# Mutating a nanobody against a cupin domain-containing protein

The target is a cupin domain-containing protein from Actinomycetes, possibly a single domain of it.

Target sequence: MPVATLSGAPEFAFGDAVFRSLAVPSRGSTRFAIWALELAPGMSGDAHSLDCEEVLVIHSGQISARIGTEEIQAGPGDAVIVPPETSLVLRNVTAEPVHATAITSAGFRATLGDTTMIPPWSL

Starting nanobody, numbered sequentially along the chain: QVQLQESGGGLVQAGGSLRVSCAASGRISSNSEIAWFRQAPGKEREFLAAMLWDVFTKYGDSVRGRFTISRDYAKNSVDLQLDGLRPEDTAVYYCAANLRPSLRFGSDDYAYWGQGTQVTVSS

The predicted pose of the binder on its target:
């Protein structure tokens, strides 16, 4: 039975966010890279973009984001849709953690400033 | 608390090779960004290479293909192999660390610094 458990997920920290690989190529996914995302209270991430669409499904907390030039907020049950090649800043301006699921295409590349990379939590 | 100690500097003839090592102690983990910089007299510190998550590496343009960053788990060090050395590579080589990775590779982005090790390349 192909189950990628959260308890067995590799964990990575970056920019006061925690990433836990779920349905990713190293765990048996072929088309998608999906991870659990936790944003600490008060965090403000750096601007970055992906070469693919990214969807964030919010499970708890209130996320704030700048997508391109648009400022948005989203809460539990909402989906945030980030087009390819679009600048994204994620923030948690509240006192509670944000828990979300990130959904992307396997094999995408991320760009932060002058650095383009494949994030290790997507592999 | 983080302490960084460089070693392995010295005098080498042009075309030669040298390996510098950064011994790191304290709160360093795979989520810590470890970088090498150098500084020649009268010049600003120059980014050479960085390592994060044990698998991500970034190189400065001037040294790409000649220098190699790697982790030595037995010595708990991050090493920089310097190949094809030229007299213009003469500098003090510094190890730097950031416990909260930013992928911004400027000298101002690193909070912890070693004392440096001198590399001198003779013609």
């Amino acid at each position: 039975m192909p189950v990628a458990t959260l308890s067995g997920a590799p964990e990575f920290a970056f920019g006061d966010a925690v990433f836990r690989s779920l349905a990713v190529p190293s765990r048996g996914s072929t088309r998608f890279a999906i991870w659990a995302l936790e944003l600490a209270p008060g965090m403000s991430g750096d601007a970055h973009s992906l070469d693919c669409e990214e969807v964030l499904v919010i499970h708890s907390g209130q996320i704030s984001a700048r997508i391109g030039t648009e400022e948005i907020q989203a809460g539990p049950g909402d989906a945030v849709i980030v087009p390819p090649e679009t600048s994204l800043v994620l923030r948690n301006v509240t006192a509670e953690p944000v828990h979300a699921t990130a959904i992307t295409s396997a094999g995408f590349r991320a760009t932060l400033g002058d650095t383009t990379m494949i994030p290790p939590w997507s592999l | 608390q983080v302490q960084l100690q460089e070693s392995g500097g010295g005098l080498v003839q042009a075309g030669g090779s040298l390996r510098v090592s950064c011994a790191a102690s304290g709160r360093i983990s795979s989520n810590s960004e470890i970088a090498w910089f150098r500084q020649a007299p009268g010049k600003e510190r120059e980014f050479l290479a960085a390592m994060l998550w044990d698998v991500f590496t970034k190189y400065g343009d001037s040294v790409r293909g000649r220098f190699t960053i790697s982790r030595d788990y037995a010595k708990n060090s991050v090493d920089l192999q310097l190949d094809g050395l030229r007299p213009e590579d003469t500098a003090v080589y510094y190890c730097a660390a950031n416990l909260r990775p930013s992928l911004r590779f400027g000298s101002d982005d690193y909070a912890y610094w070693g004392q440096g090790t001198q590399v001198t390349v003779s013609s």

All structures and binding outcomes here are computed predictions, untested by experiment.

## N31→G

Binder N31, in CDR1, rests against target A13 and hydrogen-bonds to its backbone. With glycine here, the mutant is predicted to bind worse, and the starting design remains the reference.

The model cannot place this mutant reliably. Losing the side chain's hold on the target strand is a plausible cause.

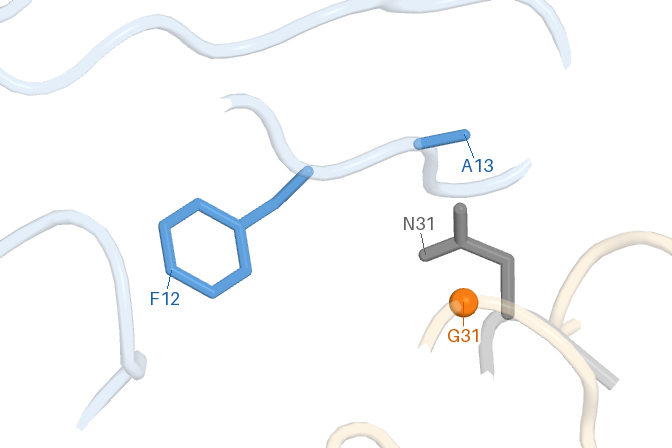
Binder N31→G near target F12 and A13, with the old side chain gray, the new one orange and target residues blue. Only one of the repeated predictions is pictured each time, with dashes for its possible hydrogen bonds; the text goes by what most predictions agree on, which may be fewer bonds.

## S102→T

In CDR3, binder S102 only grazes target F14 and D46. Threonine brings a predicted gain, and this mutant becomes the reference.

T102 makes the same faint contacts, but others appear: binder N31 meets target F12, binder R100 meets target A13, and binder K58 hydrogen-bonds to target T115. The branched side chain may help indirectly, by steadying the loop.

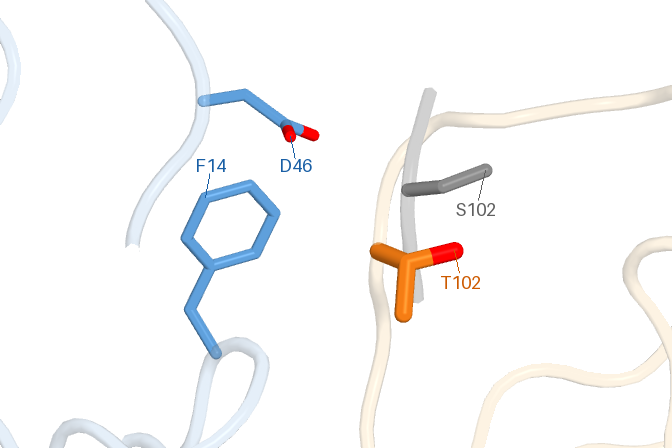
Binder S102→T beside target F14 and D46.

## E33→A

Binder E33, in CDR1, has no lasting contact with the target. The alanine mutant ranks better and is carried forward.

A33 makes no steady contact either, and binder N31 loses its contacts with target F12 and A13, so the contacts do not explain the gain. Removing a negative charge could suit this acidic target, but that is conjecture.

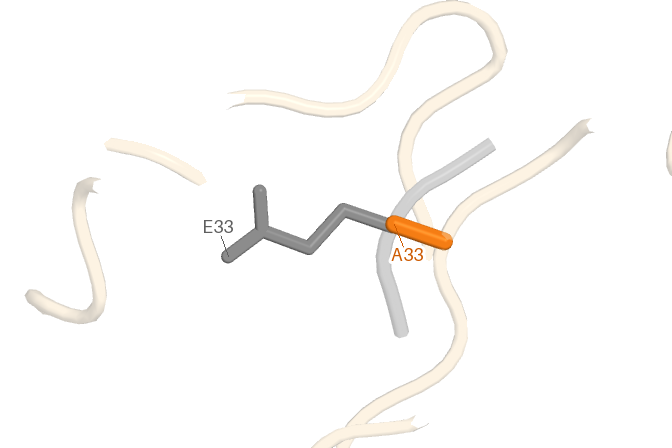
Binder E33→A, with no target residue close enough to draw.

## K58→R, P101→V and L103→Y

Binder K58 forms a salt bridge with target D114 and a hydrogen bond with target T115. Binder P101 shares a backbone hydrogen bond with target G15, while binder L103 lies against target F14 and L112. Changing all three gives a large predicted loss, so the reference stays.

R58 only brushes target T115, without either polar bond. V101 keeps the backbone bond and touches target F14, and Y103 adds target T115 and M117 to leucine's contacts. The extra packing may fail to repay the lost lysine bonds or proline rigidity, though no single mutation can be blamed.

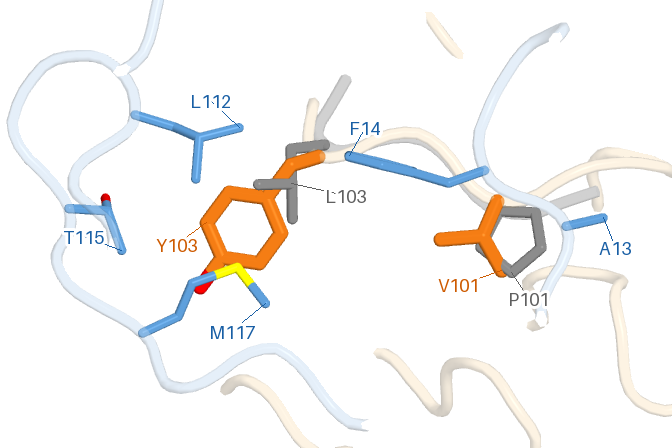
Binder L103→Y and P101→V with target A13, F14, L112, T115 and M117.

## S30→G, S32→T and D54→G

Binder S30 and S32 in CDR1 and D54 in CDR2 all lack steady target contacts. By the model, the triple mutant is more likely to bind, and it becomes the reference.

G30 makes a backbone-to-backbone hydrogen bond with target A13, while T32 and G54 still make no lasting contact. Binder N31 regains its hold on target A13 and bonds to the side chain of target E11 instead of its backbone. Binder K58 loses its salt bridge, and binder R100 its packing against target A13. CDR1 may now fit the target strand better, but the three contributions cannot be separated.

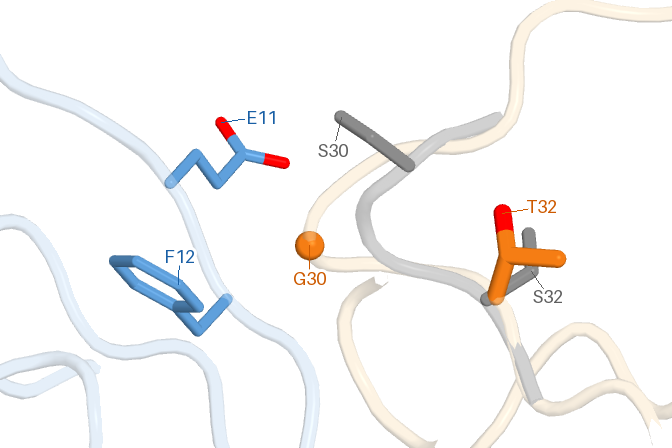
Binder S30→G and S32→T near target E11 and F12, with the old binder laid onto the new pose.

## R100→V

Binder R100, in CDR3, forms a salt bridge with target D16. The valine mutant ranks worse and is set aside.

V100 sits against target A13, F14 and G15, but it cannot pair with a carboxylate. Two hydrogen bonds from CDR1 also disappear, binder G30 to target A13 and binder N31 to the side chain of target E11. Nonpolar contact seems a poor substitute for the charge pair.

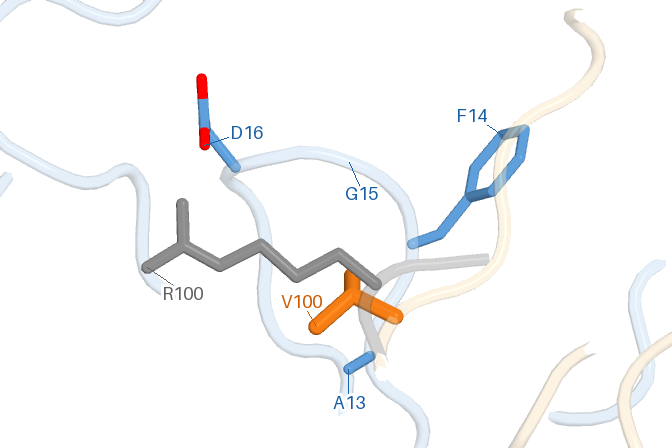
Binder R100→V with target A13, F14, G15 and D16.

## W53→Y

Binder W53, in CDR2, nestles among target F12, F14, M117, P120 and W121 and hydrogen-bonds to the backbone of target A13. With tyrosine, the nanobody is predicted to bind far worse, so tryptophan stays.

Y53 keeps the hydrogen bond but no longer reaches target M117 or W121, and the same two CDR1 bonds are lost. The smaller ring probably covers too little of this hydrophobic patch.

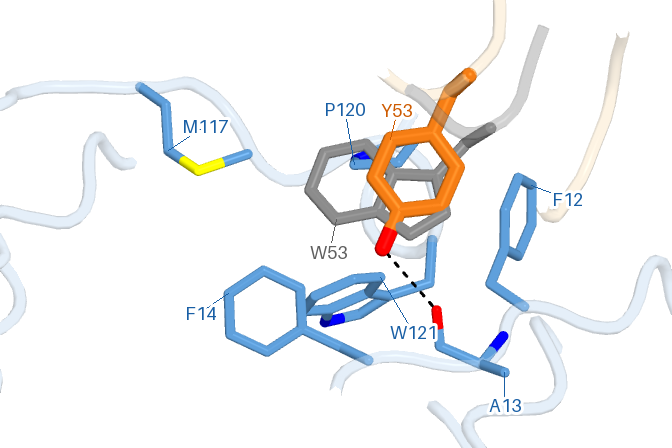
Binder W53→Y among target F12, A13, F14, M117, P120 and W121.

## W53→V, T102→W and L103→M

Binder W53 occupies the hydrophobic patch, binder T102 skims target F14 and G15, and binder L103 contacts target F14, L112 and T115. Together these mutations rank far worse, leaving the reference unchanged.

No dependable pose emerges. Given the tyrosine result, losing W53 is a likely cause, although the two CDR3 mutations may contribute.

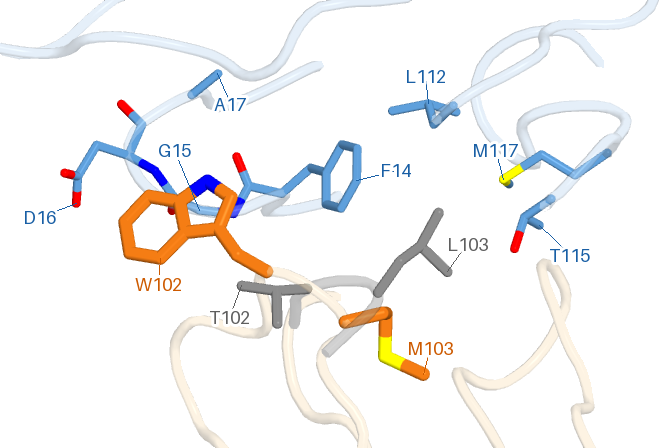
Binder T102→W and L103→M, laid onto the reference pose, near target F14, G15, D16, L112, T115 and M117.

## R100→L

Leucine now replaces binder R100, the salt-bridge partner of target D16. The predicted loss is large, and arginine is retained.

L100 scarcely reaches target G15 and D16, and the two CDR1 bonds go again. A salt bridge from binder R104 to target D46 appears but does not compensate. Both substitutions at position 100 suggest that the charge matters, with valine perhaps faring less badly because it recovers some packing.

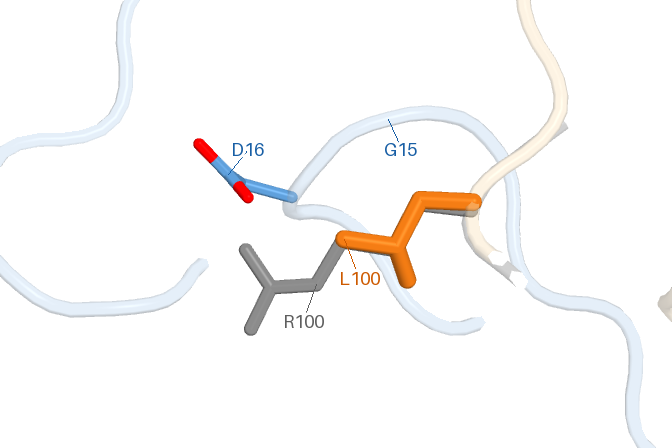
Binder R100→L beside target G15 and D16.

## G30→I

Binder G30 hydrogen-bonds through its backbone to target A13. Isoleucine leaves predicted binding about level, and the reference keeps glycine.

I30 loses that bond and lightly touches target E11 and F12. Binder N31 shifts its bond from the side chain of target E11 to the backbone and gains contact with target F12. These changes may offset one another, so the G30 bond appears dispensable.

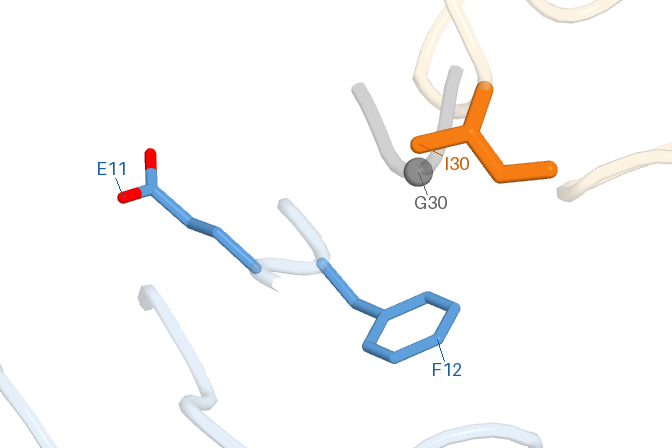
Binder G30→I next to target E11 and F12.

## P101→M

In the current reference, binder P101 leans on target A13 and shares a backbone hydrogen bond with target G15. Methionine makes the nanobody much less likely to bind, by the model, and is not kept.

M101 contacts target F14 but loses both of proline's interactions. The bond from binder K58 to target T115 vanishes too, along with the two CDR1 bonds. Proline's ring may hold CDR3 in a shape that lets the backbones pair.

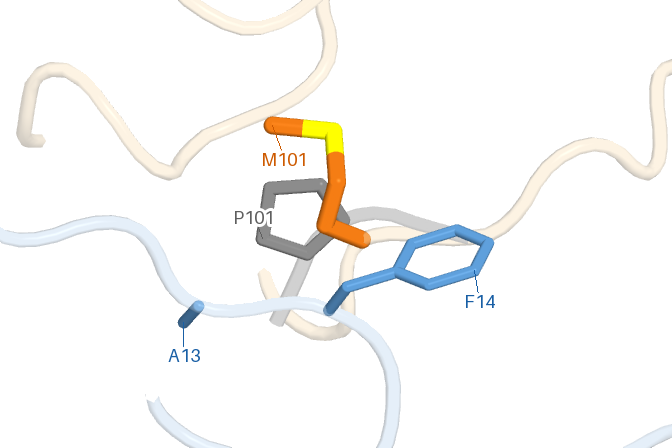
Binder P101→M with target A13 and F14.

## P101→G

Glycine removes the ring of binder P101, which contacts target A13 and G15. This mutant ranks far worse, so proline stays.

G101 makes only glancing contact with target F14 and G15. Binder R100 takes over the backbone bond to target G15, but the K58 bond and the two CDR1 bonds are again lost. Since a longer residue and a smaller one both fare badly, proline's rigidity probably matters more than its size.

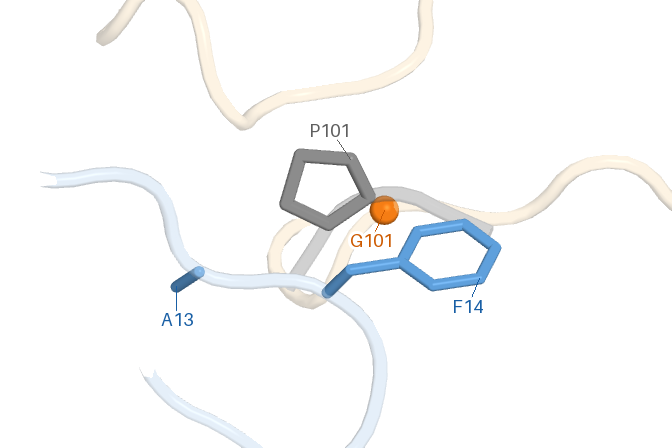
Binder P101→G with target A13 and F14.

## W53→G

This mutation strips binder W53 of the side chain that spans target F12, F14, M117, P120 and W121. A large predicted loss follows, and the reference holds.

The model finds no convincing arrangement for the complex, presumably because nothing is left to fill the hydrophobic patch.

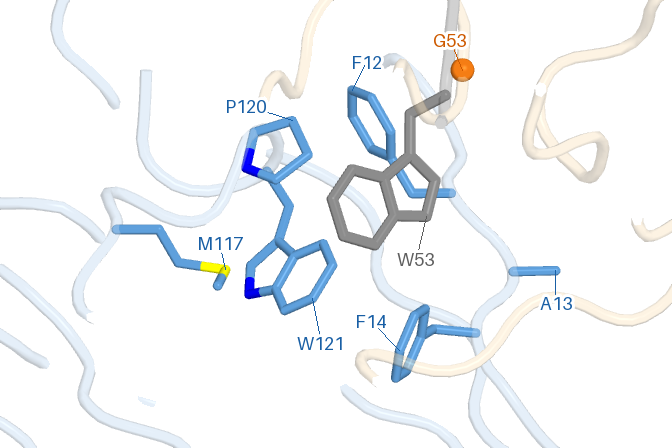
Binder W53→G amid target F12, A13, F14, M117, P120 and W121.

## W53→T

Threonine puts a small, polar side chain where binder W53 covers that patch and bonds to target A13. The mutant is predicted to bind far worse and is dropped.

Its pose is also uncertain. As with the other replacements here, the likely problem is the absence of tryptophan's broad aromatic surface.

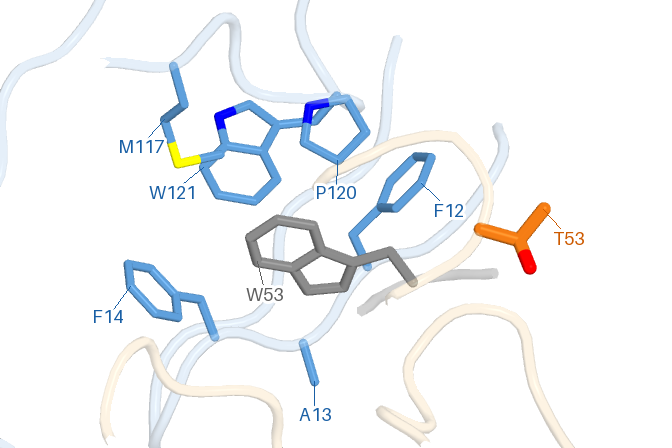
Binder W53→T, laid onto the reference pose, with target F12, A13, F14, M117, P120 and W121.

## L103→V

Binder L103, in CDR3, presses against target F14, L112 and T115. Shortening it to valine gives a predicted loss, so leucine remains.

V103 touches the same three residues. Binder R104 gains a salt bridge with target D46, while the two CDR1 bonds disappear. The contacts give no clear explanation, though the shorter side chain may fit less snugly.

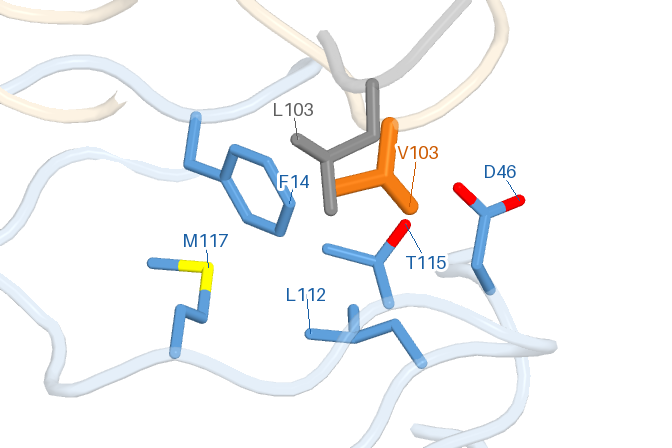
Binder L103→V near target F14, D46, L112, T115 and M117.

## The final design

The best design carries S30→G, S32→T, E33→A, D54→G and S102→T. It is predicted to bind far better than the starting nanobody, with moderate confidence in the modelled interface.

Final sequence: QVQLQESGGGLVQAGGSLRVSCAASGRISGNTAIAWFRQAPGKEREFLAAMLWGVFTKYGDSVRGRFTISRDYAKNSVDLQLDGLRPEDTAVYYCAANLRPTLRFGSDDYAYWGQGTQVTVSS

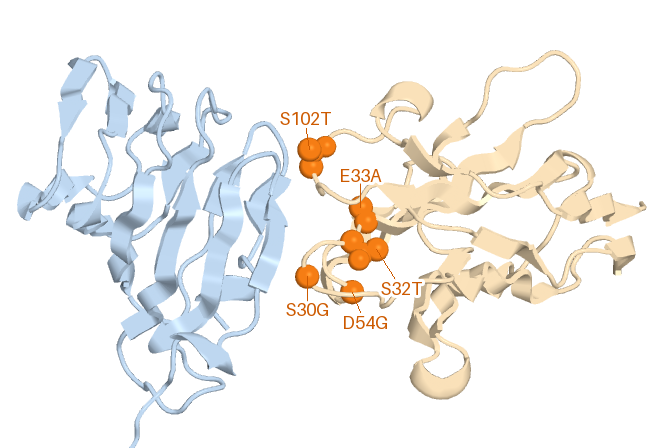
The final complex, with the target pale blue, the binder pale orange and side chains that differ from the start as orange spheres.

## What this target wants from a binder

The predictions favor a binder that covers the hydrophobic surface around target F12 and F14 while making polar bonds along target E11 to D16. Binder position 53 needs tryptophan, for which even tyrosine is a poor substitute. In CDR3, they favor arginine at 100 to pair with target D16, proline at 101 for the backbone bond to target G15, and leucine at 103 against target F14 and L112.

Binder N31 supports these with hydrogen bonds to the target strand. Binder F56 rests on target M117 and binder K58 bonds to target T115, though neither is tested alone.

The predicted gains come from positions with little or no initial contact: threonine at binder 102, alanine at 33, and G30, T32 and G54 as a group, with position 30 also tolerating isoleucine. By the model, the changes to avoid in the binder are shrinking W53 or L103, removing the N31 side chain, trading the R100 charge for a nonpolar group, and replacing P101.